Scientist: The target is phenylethanolamine N-methyltransferase: MPPAAPREPWQEKEQRLRGRLRRILPIDVHLADPLGAPLHPPADALLSTFCLEAVSPDRAAFGRALVNVGSMLRPGGHALLLGALGESFYLAGAARLPVVPLDEDGVRGALSDAGFTLRDFRSYAMPPALRTGVDDVDGVFFVHAQKPLEG

The starting minibinder is: MKKKYKLLILVNRLELKYGVKSFIPPRLYRLLRDVAKDIIEEDDRSGRPPPLALAFEFEFSDDDN

A model of the two together, with the target as the first chain:
Amino acid sequence: MPPAAPREPWQEKEQRLRGRLRRILPIDVHLADPLGAPLHPPADALLSTFCLEAVSPDRAAFGRALVNVGSMLRPGGHALLLGALGESFYLAGAARLPVVPLDEDGVRGALSDAGFTLRDFRSYAMPPALRTGVDDVDGVFFVHAQKPLEG
Amino acid sequence: MKKKYKLLILVNRLELKYGVKSFIPPRLYRLLRDVAKDIIEEDDRSGRPPPLALAFEFEFSDDDN
Repeated sequence: MPPAAPREPWQEKEQRLRGRLRRILPIDVHLADPLGAPLHPPADALLSTFCLEAVSPDRAAFGRALVNVGSMLRPGGHALLLGALGESFYLAGAARLPVVPLDEDGVRGALSDAGFTLRDFRSYAMPPALRTGVDDVDGVFFVHAQKPLEG
Repeated sequence: MKKKYKLLILVNRLELKYGVKSFIPPRLYRLLRDVAKDIIEEDDRSGRPPPLALAFEFEFSDDDN
């Protein structure tokens, strides 16, 4: 039998994160009150991973989703978004699900219209080696956006 | 008095369940899928339309370093 591998630093971070989980809630980002009630306190940070474009039927709905999730952040709070560019579908189990195709200018515009300050925007084309046929993603975006401070 | 910090992580429920995209962070999604396992299984058994997204609420304090 091979010897056990040394404990990795990310495994320690994972254990700490598990210990900090408080609730798992259904959310509808197209409602003005996405959790059905205000958060108390509001969130200091929000991370969204491949979510908003996949649940939105069109770009206007994507924009409204940004406004609505922004309402869950405190003034000065941070949004970290990972999402897909140019994606129109993905396969999940037996389902073929629509995705709103986004481009960089569309994402920037939606963030500005939702009142965020854009702190960093990165995008990367999808390398051919990572394509699996389960979606038609053209690229990935990474966003750091910040809700304005009050006043 | 300790200061508390709240983080929300939002994930598409179907991608969390099936995990089919090669570029999604696999360790984060594995963790989130694991902690949401009972919810995902109950949604499947109930026959109700599942929510499209889940929010994971985390709380930290100043002494969590």

How does it sit?

Colleague: All structures and binding effects here are computed, not measured. The binder's first strand pairs with target D44 to T49, and its second with target R20 to I27. Its first helix and following loop lie near target Y90 and F50, while its second helix meets target W10 to L21.

Scientist: What does L8D+I9Q+A53E+F56Y do?

Colleague: It ranks far worse, with no reliable placement. On the first strand, binder L8 normally nestles among target L39, L46 and M72. Burying a charge there is plausibly costly, though the other strand substitutions may contribute.

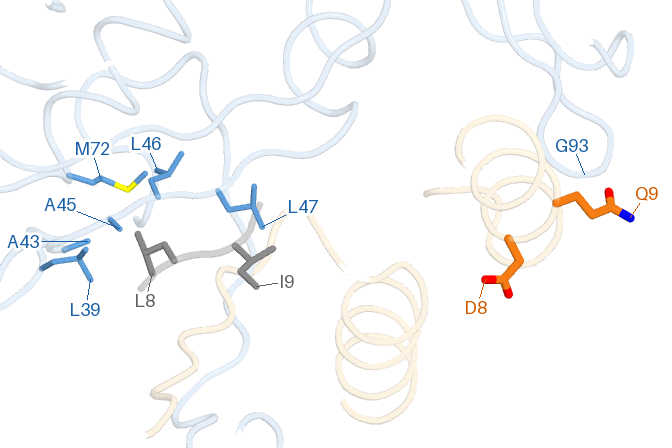
L8D+I9Q overlaid on the earlier pose near target L39, L47 and M72, with old side chains gray, new ones orange and target residues blue. Throughout, dashed lines are the polar contacts of just the one model drawn; the text counts only contacts that most of the models share.

Scientist: And L10K+Y18L+L31Y+A55F?

Colleague: It is a far poorer predicted binder, again with an uncertain pose. Binder L10, on the first strand, touches target I27, L46 and V69, a greasy setting that probably disfavors lysine.

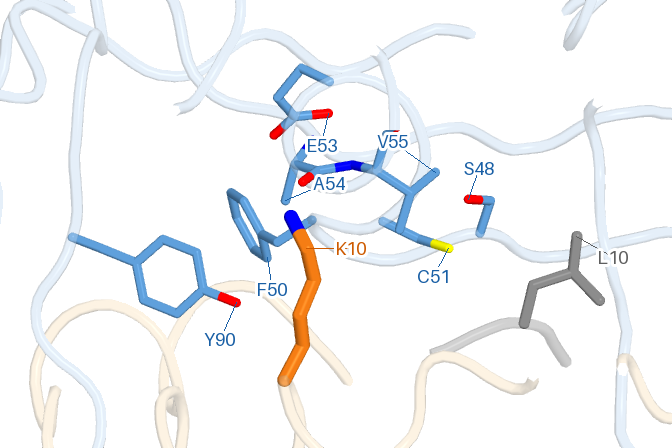
L10K overlaid on the earlier pose near target S48, C51 and V55.

Scientist: What about Y5L+L7F+F58A, on the strands?

Colleague: That ranks worse. Binder L5 keeps target D44 and F7 adds target L47, but A58 no longer reaches target L17. Losing the ring's hydrophobic cover may outweigh the gain.

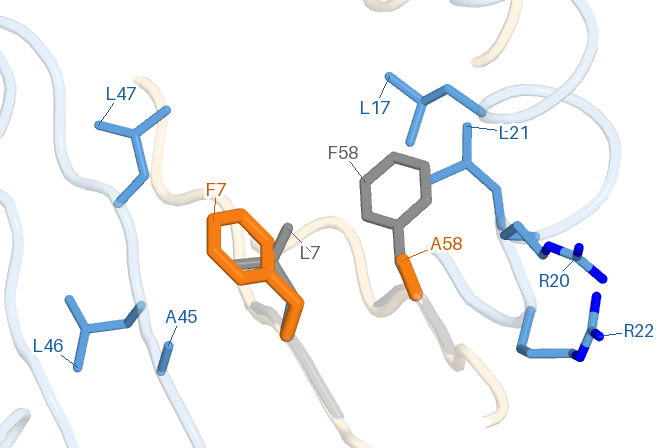
F58A+L7F beside target L17, L21 and L47.

Scientist: How does Y29H+E57W fare?

Colleague: It is expected to hurt. The second helix loses Y29's hydrogen bonds to target T49. Binder W57 keeps the strand pairing and reaches target L39, but forfeits the salt bridge to target R23. Either loss could matter.

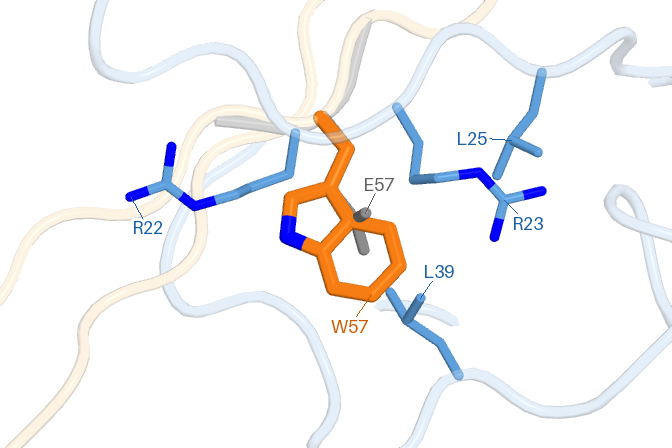
E57W beside target R22, R23 and L39.

Scientist: And I9F+V11W+N12T, along the first strand?

Colleague: It is predicted to impair binding. Binder F9 adds target T49, while bulky W11 only grazes the surface. Binder T12 trades a hydrogen bond with target Y90 for contact with target C51. No single cause stands out.

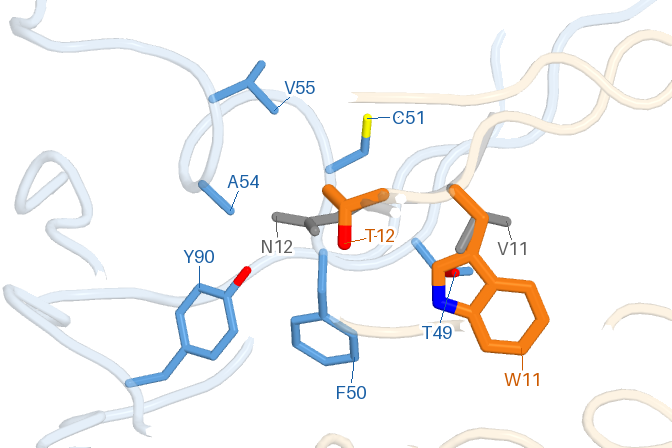
N12T+V11W near target T49, C51 and Y90.

Scientist: What comes of F23S+F56L?

Colleague: It ranks worse. In the binder's loop, S23 keeps target F50 but loses M126 and V140, while the second strand's L56 loses target I24. Reduced hydrophobic contact may be responsible.

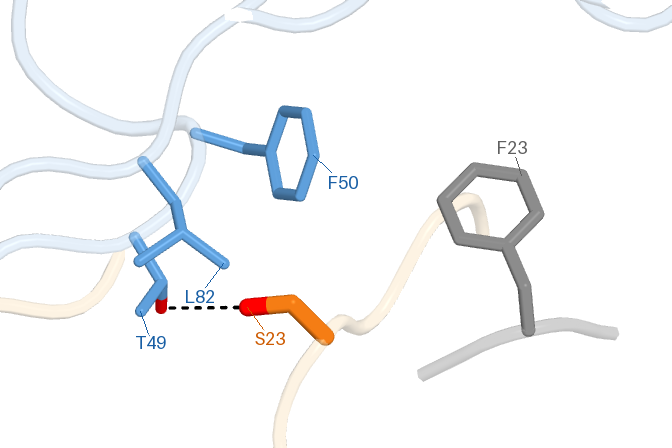
F23S near target F50 and L82, with the old binder overlaid on the new pose.

Scientist: What about Y18H+L52K?

Colleague: This ranks better and becomes the incumbent, the design that substitutions now build on. H18, in the first helix, still meets target A92 and G93, and the binder's loop residue K52 still meets target V55. These contacts don't explain the gain.

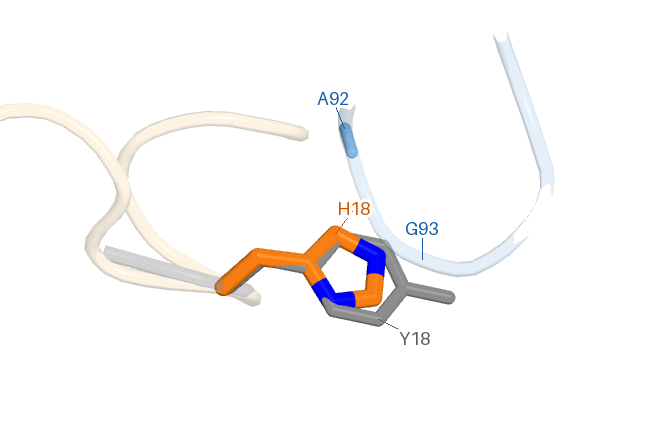
Y18H beside target A92 and G93.

Scientist: And E15H+F23Y+V35L?

Colleague: It is predicted to improve binding, and all three carry forward. Binder E15 had no steady partner, whereas H15 rests against target F50 and Y90, whose rings may suit its own. Nearby, binder H18 gains a hydrogen bond to target G93's backbone. Binder Y23 keeps only target M126, and L35 only target L21, so the first helix may supply the benefit.

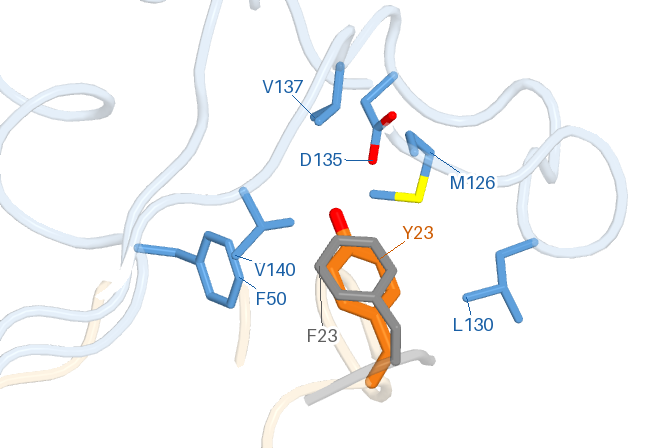
F23Y near target F50, M126 and D135.

Scientist: How about Y23G+F56L+E57L?

Colleague: It ranks about level, so the incumbent stays. Binder G23 largely lets go of target M126, L56 holds target L21 and I24, and L57 keeps its backbone pairing without the bridge to target R23. Neither that bridge nor a ring at binder position 23 seems essential here, which tempers the earlier explanations.

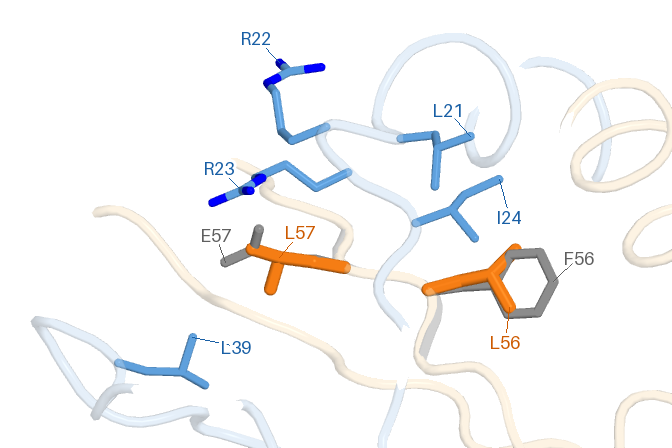
E57L+F56L beside target L21, R23 and I24.

Scientist: What does I9M+N12V+F56E+D64W do?

Colleague: It is expected to hurt greatly. Binder E56 loses target L21 and puts a charge against nonpolar target I24, a likely penalty. Binder V12 also loses the hydrogen bond to target Y90, and W64, in the tail, the salt bridge to target R20.

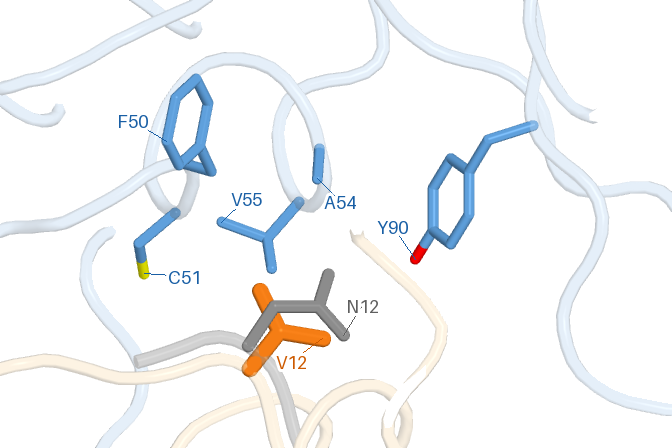
N12V near target C51 and Y90.

Scientist: And N12D+P25V+Y29M+L31F?

Colleague: This is a better predicted binder and the new incumbent. In the binder's loop, V25 reaches target F50, which proline did not, and Y23 gains a hydrogen bond to target D135. In the second helix, F31 retains target E14, L17 and R18, while position 29 has no steady partner before or after. Binder D12 gives up the bond to target Y90, so that bond appears dispensable. Better loop seating may explain this round, but no substitution is isolated.

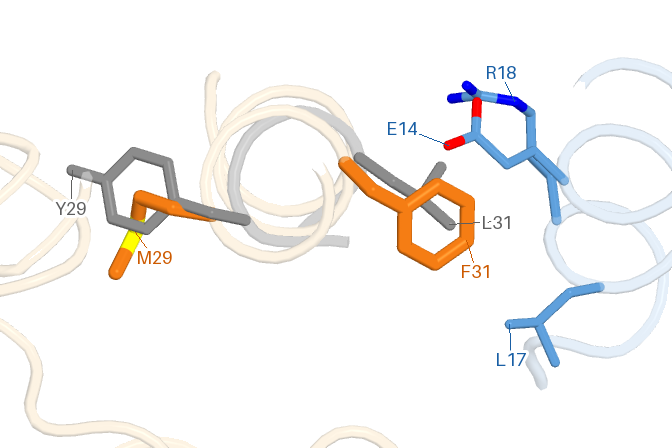
L31F+Y29M with target E14, L17 and R18.

Scientist: What about L8W+F56M, on the strands?

Colleague: Predicted binding is about unchanged, and neither is kept. Binder W8 adds target R23, L25 and L35 but loses L46, while binder K6 sheds contacts and M56 loses target L21. Gains and losses may cancel.

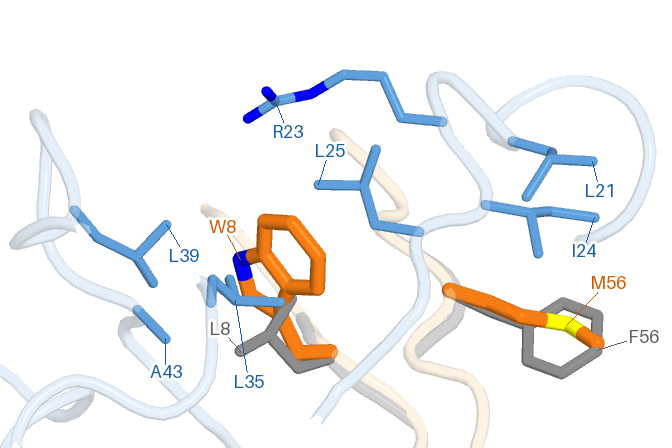
L8W+F56M near target I24, L35 and L39.

Scientist: How does K6F+L8I+R27Q+F56L fare?

Colleague: It ranks far worse. The pose shifts: binder F6 takes over L8's pairing with target A45 and L47, and I8 moves into binder L10's place. The first strand apparently slips by two residues, perhaps because phenylalanine prefers the hydrophobic pocket by target M72.

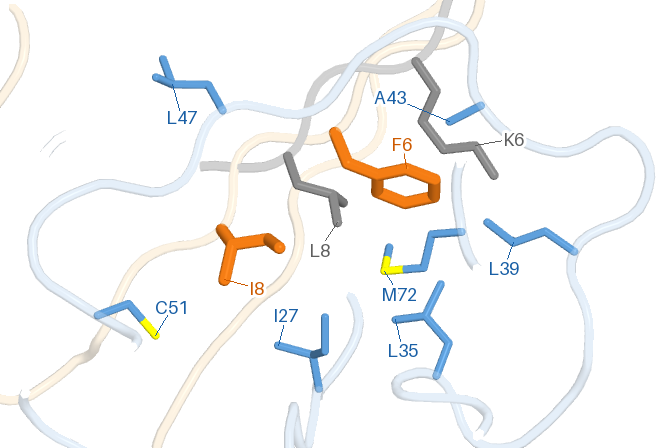
K6F+L8I near target I27, L39 and M72, with the old binder overlaid on the new pose.

Scientist: And V20Y+R27V+F56M?

Colleague: It is a poorer predicted binder. The loop's Y20 extends beyond target Y90 to L91 and A92, but binder H18 loses its hold on target A92 and its bond to G93, suggesting competition for space. Binder V27 also loses target W10, and M56 loses target L21.

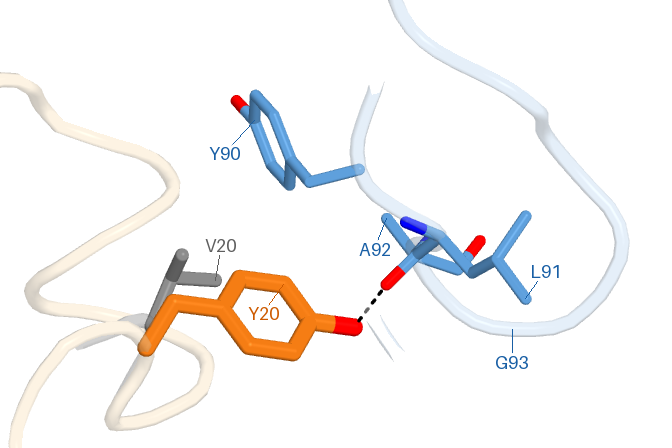
V20Y beside target Y90, L91 and A92.

Scientist: What comes of I9V+A55I?

Colleague: It ranks about the same, leaving the incumbent in place. Binder V9 still touches target L47, and I55 keeps its strand pairing while adding target L35. Both positions seem to tolerate modest hydrophobic changes.

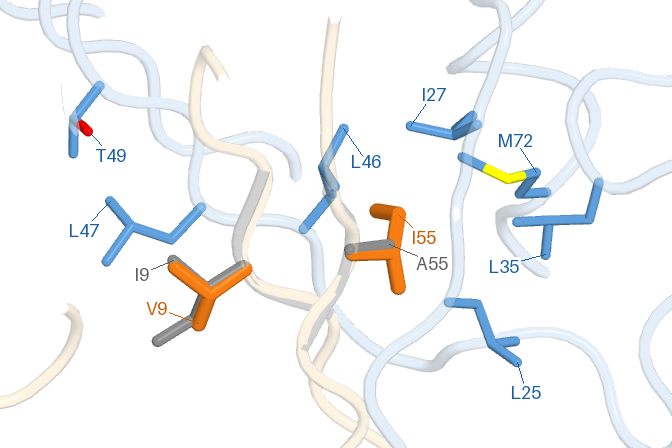
A55I+I9V near target I27, L35 and L47.

Scientist: And L28E+F56R+E57D+F58Y?

Colleague: It is predicted to impair binding severely. The pose shifts, and E28, in the second helix, leaves target T49 for a salt bridge with target R122. On the second strand, Y58 keeps its partners, but R56 brings charge against target L21 and I24, and D57 loses both backbone pairing and salt bridge with target R23. Disturbing this strand probably contributes.

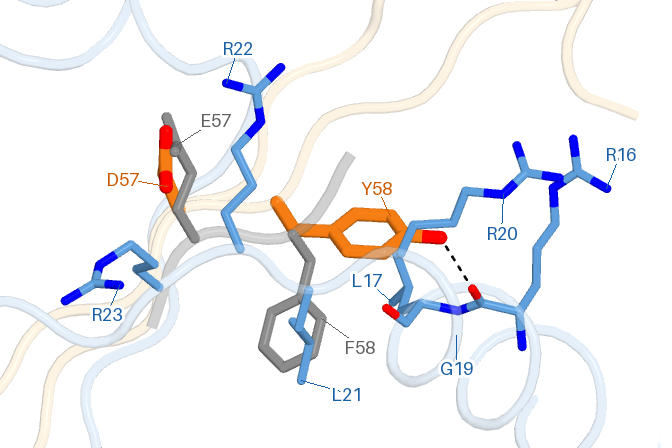
F58Y+E57D near target L17, R22 and R23.

Scientist: Which design stands best overall?

Colleague: The one carrying N12D+E15H+Y18H+F23Y+P25V+Y29M+L31F+V35L+L52K, which ranks far better than the start and has a confidently predicted interface: MKKKYKLLILVDRLHLKHGVKSYIVPRLMRFLRDLAKDIIEEDDRSGRPPPKALAFEFEFSDDDN

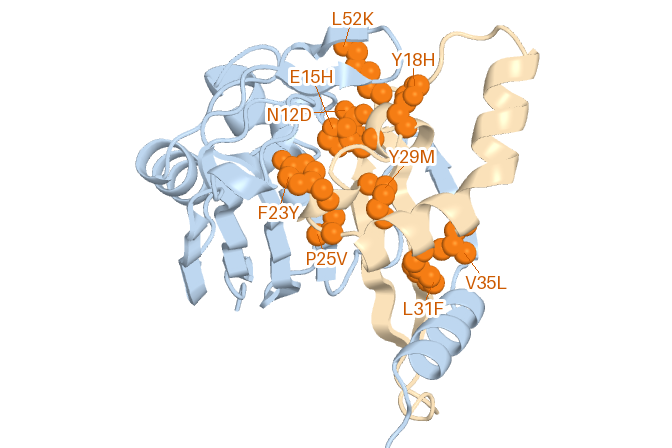
The final complex, with the target pale blue, the binder pale orange and substituted side chains as orange spheres.

Scientist: So what does this target want?

Colleague: The predictions favor two paired strands with hydrophobic anchors: binder L8 and L10 against target M72, L46 and V69, and binder F56 and F58 over target L17, L21 and I24. They also favor histidines at binder 15 and 18, near target Y90 and G93, and a nonpolar residue at binder 25 against target F50, though these arrive with other substitutions. Binder D34, E59 and D64 complement target arginines.

Leucine or methionine can serve at binder 56, and tryptophan at 8, but extra contact alone brings no assured predicted gain. Avoid charge at binder 8, 10 and 56, and changes that shift the strand pairing, as a bulky hydrophobic residue at binder 6 may do.